Student: How does an antibody grip a site where greasy helical side chains lie beside polar loops and acidic groups? The target is the PTS HPr component phosphorylation site from Lachnospiraceae bacterium KH1T2.

Target sequence: MPQSVKVSLGNEKQIKDFLNINMKSDCEIDVVNGQSYVDGKSVIGLMTLNLYEPLEVYVIGNQNEVEEVKERYQNSNLLYTE

Starting antibody Fv: VH: QVQLVQSGAEVKKPGSSVKVSCKASGGSFIKDPVSWVRQAPGQGLEWMGWISPVFDATNYAQKFQGRVIITADESSNTAYMELNSLKSEDTAVYYCAKRDNERHYPEDDRNVLALAIWGQGTMVTVSS VL: DIVLTQTPLSLPVSLGDQASISCRSSQSLVDSNGNTQLHWYLQKPGQSPKLLIYKVSNRASGVPDRFSGSGSGTDFTLKISRVEAEDLGVYFCSQTDPSLRTTFGAGTKLELK

Predicted structure:
């Protein structure tokens, strides 16, 4: 099973950084929203998310691209730990 | 629980503008869109638009496009709705409203976009 | 925009009656994820609207079980099994589309005969 990452989007900068990282990637970015997924490259889609909780995110693509996206999440302080 | 508190009633002349405020307390509103909805006396509810402060985005109902400006001040947790070129038919109660935190719903019934939190309303009367 | 048509517009009742209010949508309200964002609000005189039912059939917190919602696709119904005085007011159906745009039905006034 693909492994998700958890991100925390606590402020405007983190939200904008998340969107920018996603938009610049060739990966598919699927954000869990209840029992469905939201396109992590869609502004309207992201507006439906509960931003008060950590988000479960699937980054889908070739291994190098997936690792690059996850590294950019970490460098932007988006990764939720706990 | 987040509460939405609106500015007081206003009496305006035709052709002028009105700006109604909506302050969130007990929580932040920047992560959720804030909608504006109006109700003319004895009439139904009419959605005017929303603002998402965090995504720097607005969306207006076609009827109000060009006359309504919805803004937000994140530092004061306040949204504003400005309606220009007022006419007598703009006499109404104006509400701000937003969805509630998903944690307040059962875990297996999430993704709720209903407007669950409403301000008390602001009466705007347009008369000559 | 999506149009919601409520019937009846006025519903006179006696206390203890059953009541039924219809809401019909100009197009299916099922989104690509299988969600249906069809909601019901009650507005009592002089008050803000209050969320009563969300996503077709789910009662909001504190809403008595005499209220039930049902329907699918384009046809939706709100039922009150036994009307009480506190239930009098105007009922609105509402939908939220995937772009977070909202529309309301015209309302149904539940009032005493």
């Amino acid at each position: 099973m693909p492994q998700s990452v958890k991100v925390s989007l606590g402020n405007e900068k983190q939200i904008k950084d998340f969107l920018n990282i996603n938009m610049k990637s060739d990966c598919e970015i699927d954000v869990v929203n209840g029992q469905s997924y939201v396109d992590g490259k869609s502004v309207i889609g992201l507006m439906t998310l509960n931003l008060y909780e950590p988000l479960e995110v699937y980054v889908i693509g070739n291994q190098n691209e997936v690792e690059e996206v996850k590294e950019r999440y970490q460098n932007s302080n988006l990764l939720y730990t706990e | 629980q987040v509460q939405l508190v609106q500015s007081g009633a206003e009496v305006k002349k035709p052709g002028s503008s009105v700006k109604v405020s909506c302050k969130a307390s007990g929580g932040s509103f920047i992560k959720d869109p804030v909608s504006w909805v109006r109700q003319a006396p004895g009439q139904g509810l009419e959605w005017m638009g929303w603002i998402s402060p965090v995504f720097d985005a607005t969306n207006y109902a076609q009827k109000f496009q060009g006359r309504v400006i919805i803004t937000a001040d994140e530092s004061s947790n306040t949204a504003y709705m400005e309606l220009n070129s007022l006419k007598s038919e703009d006499t109404a109660v104006y509400y701000c409203a937003k969805r509630d935190n998903e944690r307040h719903y059962p875990e297996d019934d999430r993704n709720v976009l209903a407007l669950a939190i409403w301000g008390q309303g602001t009466m705007v009367t347009v008369s000559s | 925009d999506i149009v919601l048509t409520q019937t009846p517009l006025s519903l006179p009742v006696s206390l203890g009656d059953q009541a039924s209010i219809s809401c019909r949508s100009s197009q299916s309200l099922v989104d690509s994820n299988g969600n249906t964002q069809l909601h019901w609000y009650l507005q009592k005189p002089g008050q803000s609207p209050k969320l009563l039912i969300y996503k077709v059939s789910n009662r909001a917190s504190g809403v008595p079980d005499r209220f039930s919602g049902s329907g699918s696709g384009t046809d939706f119904t709100l039922k009150i099994s036994r009307v009480e005085a506190e239930d009098l007011g105007v009922y609105f159906c509402s939908q939220t589309d995937p772009s977070l745009r909202t529309t309301f039905g015209a309302g149904t006034k539940l009032e005493l005969k």

Tutor: It must cover nonpolar surface without stranding polar groups. All structures and binding outcomes here are computed, not measured. H: and L: mark the antibody's heavy and light chains, each numbered sequentially; unprefixed residues are the target's.

Student: Would H:R103E with H:V112T be a predicted gain or loss for binding?

Tutor: Neither, so the start remains the running best. In CDR-H3, H:Arg103 forms a salt bridge with Glu53, whereas glutamate puts like charges together. Position H:112 makes no steady contact either way. The bridge appears dispensable.

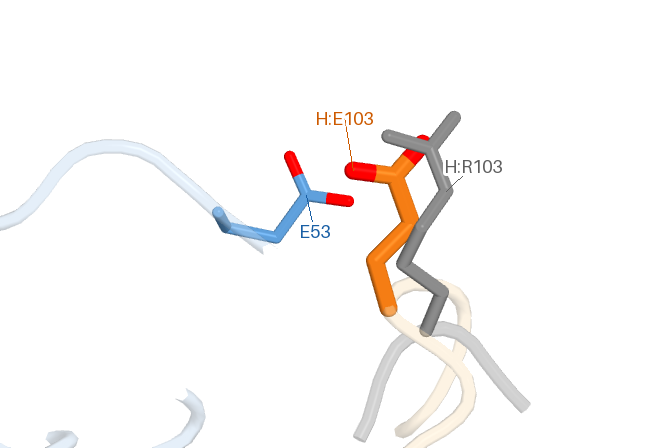
H:R103E beside Glu53, with old side chains gray, new ones orange and target residues blue in all close-ups. Each close-up shows one of several predicted models, with close polar atoms joined by dashes; some don't hold up in repeat predictions, and the text doesn't count them.

Student: Is the variant with H:D32L, H:N101Y, H:L113F and L:N33Y a stronger or weaker binder than the running best?

Tutor: Weaker, by prediction. H:Leu32 reaches Leu51 and H:Tyr101 makes a backbone hydrogen bond with Asn50, while the other new rings keep their predecessors' partners. But H:Arg99 loses its bond to the Leu49 backbone and L:Leu100 leaves Met47, perhaps outweighing those additions.

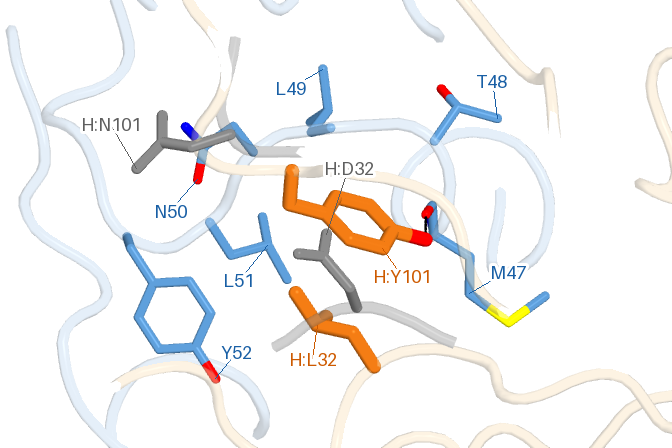
H:N101Y and H:D32L with the target stretch from Met47 to Tyr52.

Student: In which direction do H:F55L, H:D108E, H:N111D and L:N35R push binding?

Tutor: Downward, in the model, with no reliable bound arrangement to inspect. In the running best, H:Phe55 of CDR-H2 nestles among Ile15, Val43, Leu46, Met47 and Leu51. Leucine might underfill that hydrophobic patch, but the other substitutions could equally be responsible.

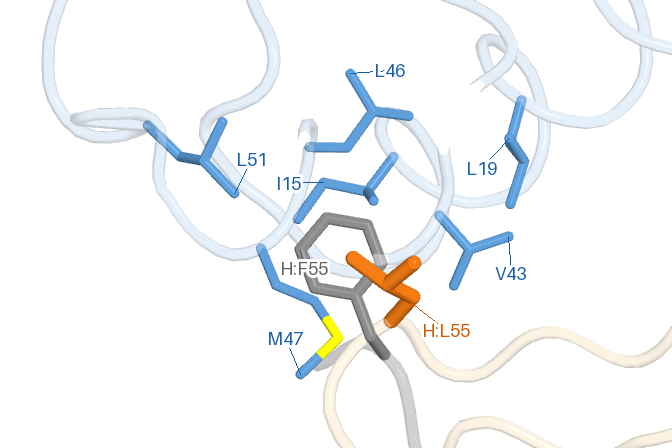
H:F55L with Ile15, Leu19, Val43, Leu46, Met47 and Leu51.

Student: Would H:D32W, H:P53N, H:F55M and H:R99W be a gain or a loss?

Tutor: A large predicted loss, again with an uncertain placement. The set removes both the H:Phe55 ring and the arginine that hydrogen-bonds to the backbone of Met47, Thr48 and Leu49. Their separate costs are unknown.

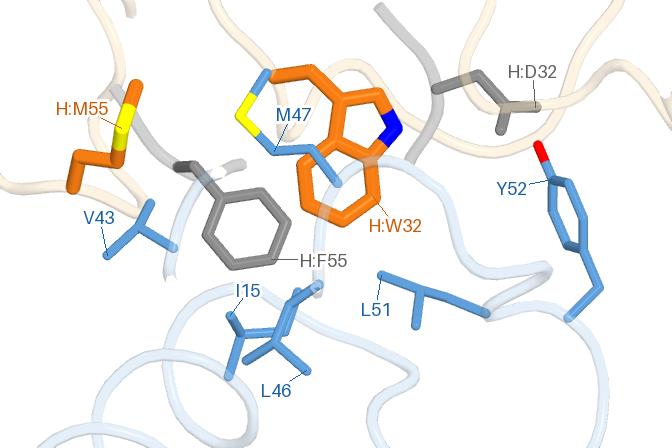
H:F55M and H:D32W with Ile15, Val43, Leu46, Met47, Leu51 and Tyr52.

Student: Does H:N101L with L:S99D make a stronger or weaker binder?

Tutor: Much stronger, as modelled, and this becomes the running best. H:Asn101 only grazes Asn50 and Tyr52; leucine settles against both, plausibly because a nonpolar side chain suits the tyrosine ring. Nearby, H:Arg110 gains a salt bridge with Glu53. Position L:99 just brushes Ile44 before and after, so leucine is the likelier contributor, though it is not tested alone.

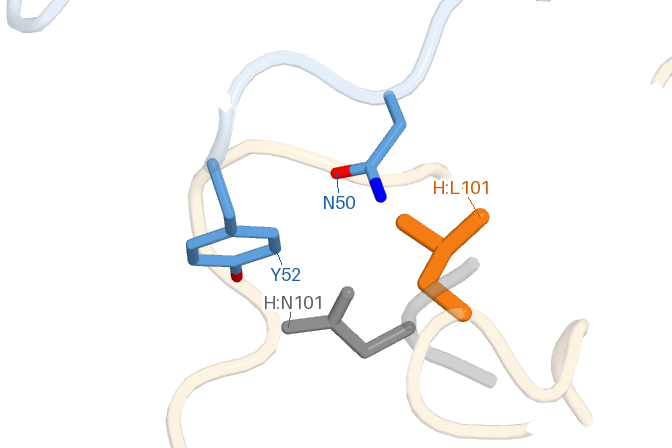
H:N101L with Asn50 and Tyr52.

Student: Which way do H:S28T, H:K31Y, H:L101T and H:R110Q push binding?

Tutor: Downward, the prediction says. In CDR-H1, the backbone bond from H:28 to Tyr52 disappears, and H:Tyr31 faces Asn11, Glu12 and Ile15 instead of the lysine's Gly10, Leu51 and Tyr52. H:Thr101 scarcely reaches Asn50 or Tyr52, and neutral H:Gln110 gives up the salt bridge. A looser hold around Tyr52 may be the common thread.

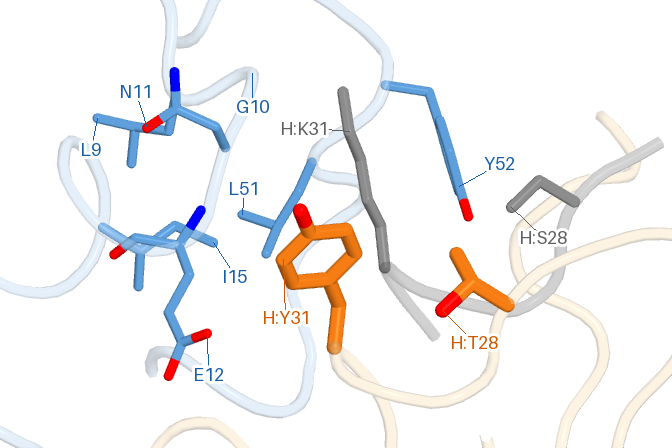
H:K31Y and H:S28T with Leu9 through Glu12, Ile15, Leu51 and Tyr52.

Student: Would H:D56G with H:L101N be a gain or a loss?

Tutor: A large computed loss. Glycine removes a negative charge near Glu12, which ought to ease repulsion, although it also makes the backbone more flexible. The returning asparagine only skims Asn50 and Tyr52, and H:Phe55 slips off Leu51. This fits the idea that leucine matters at H:101.

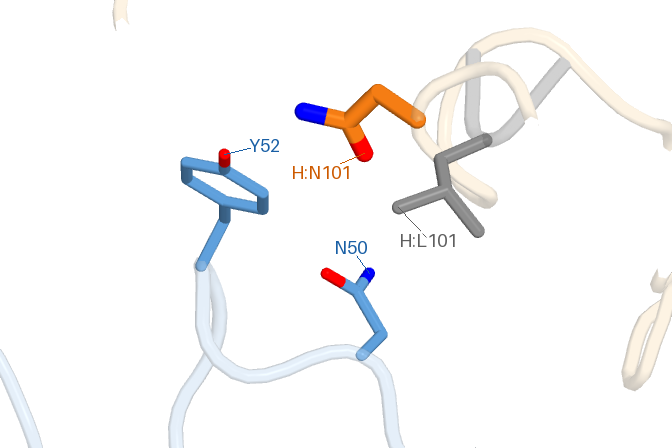
H:L101N with Asn50 and Tyr52.

Student: Is the H:F55W, H:E107I variant stronger or weaker than the running best?

Tutor: Much weaker, by prediction. Tryptophan reaches Lys16 and Leu19 but gives up Leu51, while H:107 stays peripheral. The larger ring may sit poorly in the patch, even though it covers new ground.

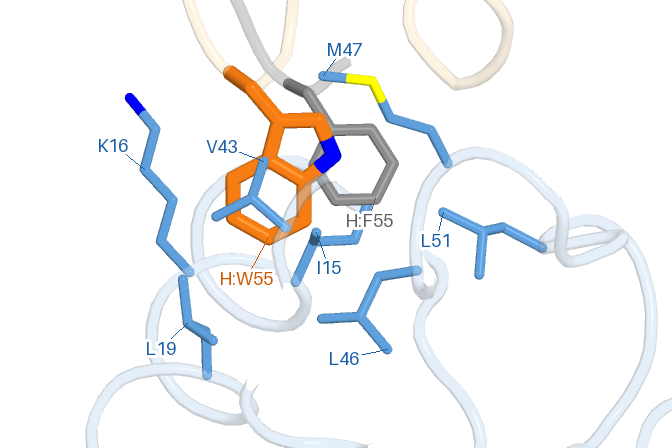
H:F55W with Ile15, Lys16, Leu19, Val43, Leu46, Met47 and Leu51.

Student: In which direction do H:K31L and H:R99F move binding?

Tutor: Upward, in the model, and both are carried forward. H:Leu31 keeps the lysine's contacts with Gly10, Leu51 and Tyr52, though not its hydrogen bonds. H:Phe99 loses the arginine's bonds and finds no steady partner, while H:Leu101 shifts to Thr48. Placing leucine rather than a charge against nonpolar surface might help, but the contacts do not readily explain the gain.

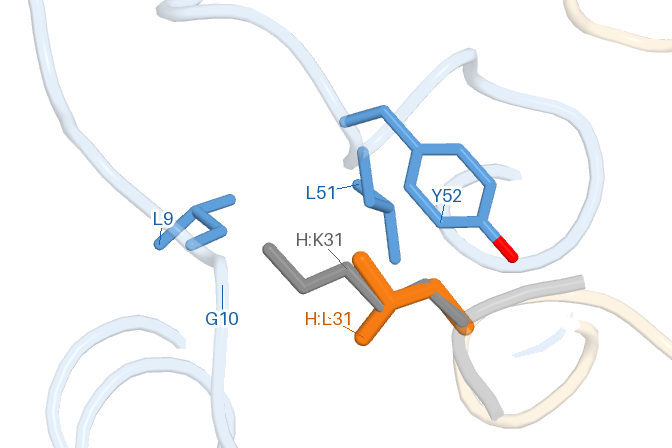
H:K31L with Leu9, Gly10, Leu51 and Tyr52.

Student: Would H:P33I, H:V34A, H:F99R and H:R103E be a gain or a loss?

Tutor: A predicted gain, giving a new running best. H:Ile33 rests against Met47, which proline hardly reaches. The restored H:Arg99 again bonds to the backbone of Met47, Thr48 and Leu49; arginine's hydrogen-bond donors suit exposed carbonyls. H:Ser28, H:Phe29 and H:Ile30 gain hydrogen bonds to Tyr52. Positions H:34 and H:103 make no steady contact, but the credit cannot be divided.

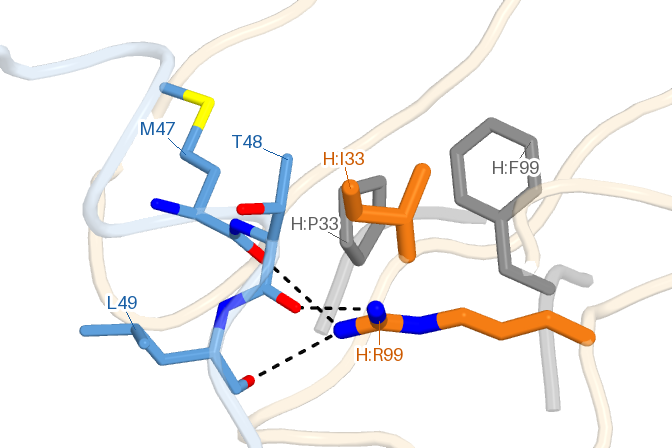
H:F99R and H:P33I with Met47, Thr48 and Leu49.

Student: Do H:F55Y, H:D108S, H:L113I and L:P98E give a stronger or weaker binder?

Tutor: Far weaker, as computed. Tyrosine keeps the phenylalanine's partners and adds a bond to the Leu46 backbone, and the other positions change little in contact. However, the newly gained bonds from CDR-H1 to Tyr52 vanish. Accommodating a hydroxyl in the greasy patch may shift the antibody.

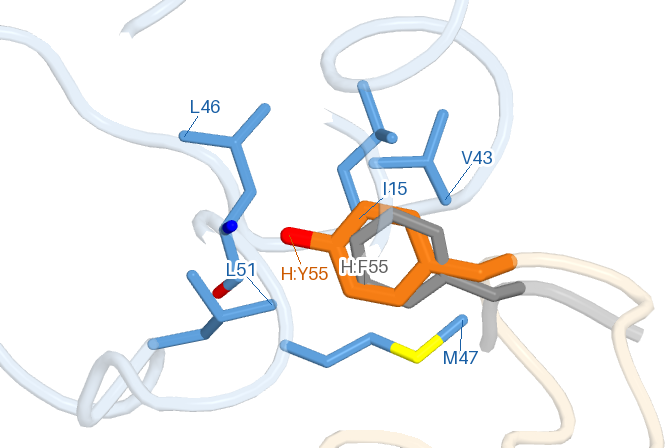
H:F55Y with Ile15, Val43, Leu46, Met47 and Leu51.

Student: Where do H:L101S and H:E107T push binding?

Tutor: Downward, by prediction. H:Leu101 lies against Asn50 and Tyr52 in the running best, whereas serine merely brushes Asn50. Bonds from H:Ser28 and H:Ile30 to Tyr52 also go, as does one from H:Arg99 to Met47. With H:107 still marginal, I suspect the leucine supports neighboring contacts.

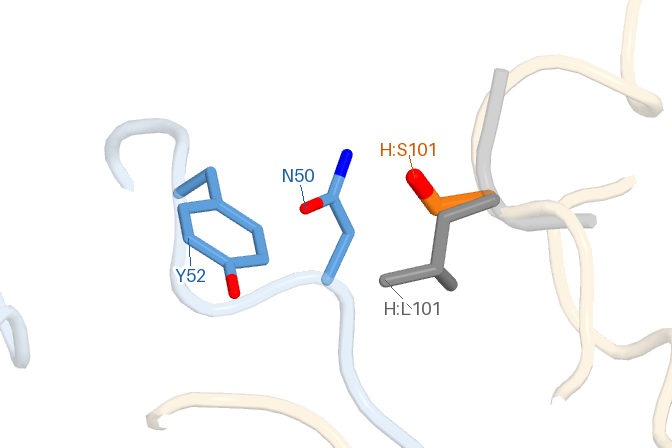
H:L101S with Asn50 and Tyr52.

Student: Would H:S52T, H:A57I, H:L101W and H:N111D be a gain or a loss?

Tutor: A large modelled loss. H:Trp101 spreads across Thr48, Leu49, Asn50 and Tyr52, H:Ile57 reaches Val43, and H:Thr52 stays on Met47. Yet H:Ser28 and H:Phe29 lose their bonds to Tyr52, and the framework's H:Glu74 approaches the like-charged Glu12. The added bulk may displace better interactions.

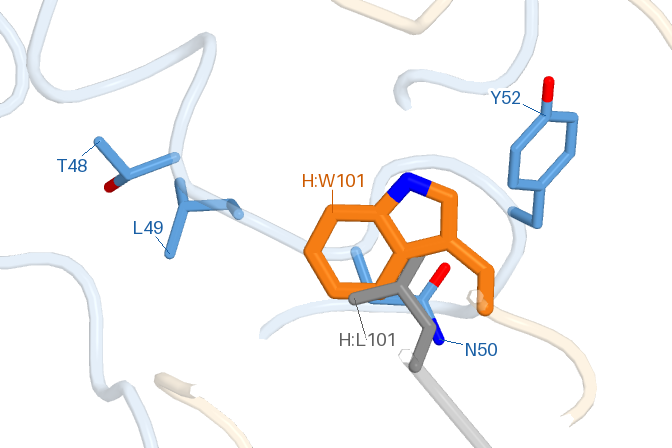
H:L101W with Thr48, Leu49, Asn50 and Tyr52.

Student: Is the variant with H:S28W, H:L31T, H:D32Y and H:N111Y stronger or weaker?

Tutor: Much weaker, the model predicts. H:Trp28 abandons the serine's hold on Tyr52, and the smaller H:Thr31 retains only Leu51. The backbone bonds from H:Phe29 and H:Ile30 go too. A new bond from H:Tyr32 to Tyr52 and contact between H:Tyr111 and Thr48 apparently cannot compensate.

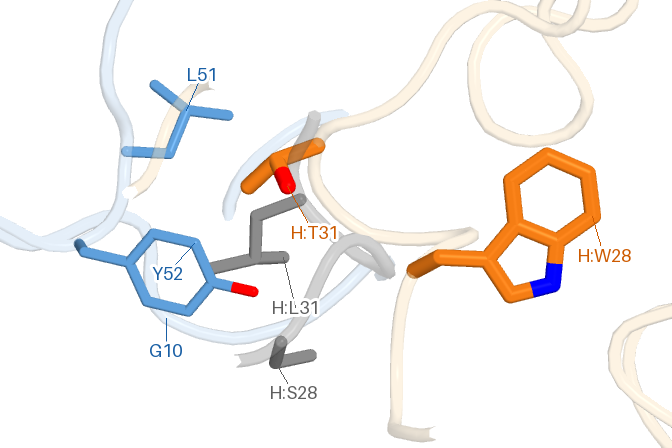
H:L31T and H:S28W with Gly10, Leu51 and Tyr52.

Student: In which direction do H:L101I, H:R110L, H:L113D and L:P98L push binding?

Tutor: Sharply downward, as predicted. H:Ile101 still meets Tyr52 and makes a backbone bond with Asn50, but H:Leu110 largely withdraws from Asn33 and Gly34, and H:Asp113 loses the leucine's contact with Thr48. H:Ser28 and H:Phe29 again lose bonds to Tyr52. A charge replacing nonpolar contact at H:113 is one plausible culprit.

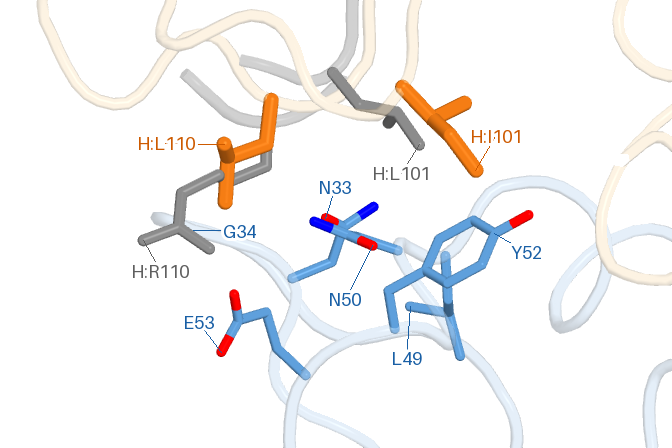
H:R110L and H:L101I with Asn33, Gly34, Leu49, Asn50, Tyr52 and Glu53.

Student: Which design is best overall?

Tutor: The one from round ten, with a confidently modelled interface and far stronger predicted binding than the start. It carries H:K31L, H:P33I, H:V34A, H:N101L, H:R103E and L:S99D.

Final sequence: VH: QVQLVQSGAEVKKPGSSVKVSCKASGGSFILDIASWVRQAPGQGLEWMGWISPVFDATNYAQKFQGRVIITADESSNTAYMELNSLKSEDTAVYYCAKRDLEEHYPEDDRNVLALAIWGQGTMVTVSS VL: DIVLTQTPLSLPVSLGDQASISCRSSQSLVDSNGNTQLHWYLQKPGQSPKLLIYKVSNRASGVPDRFSGSGSGTDFTLKISRVEAEDLGVYFCSQTDPDLRTTFGAGTKLELK

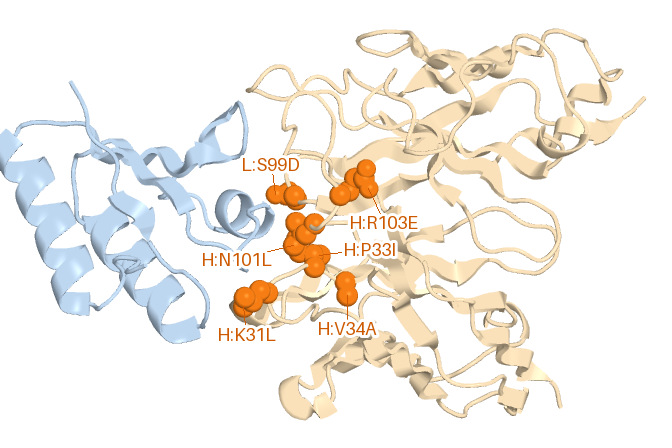
The final complex, with the target pale blue, the binder pale orange and side chains differing from the start as orange spheres.

Student: What does this target want from a binder?

Tutor: The predictions favor phenylalanine at H:55 for the hydrophobic patch around Ile15, Leu46 and Met47, with H:Ile33 and H:Trp50 also covering Met47. Around Tyr52, they favor leucines at H:31 and H:101, a small serine at H:28, and hydrogen bonds from the CDR-H1 backbone. H:Arg99 suits the backbone from Met47 to Leu49, although one improved design lacks it. H:Leu113 covers Thr48, and H:Arg110 reaches Asn33 and Gly34.

Since substitutions come in groups, these preferences are inferences. The predictions argue against replacing H:Phe55, putting small polar or bulky aromatic side chains at H:101, and adding contacts at the expense of the hold on Tyr52.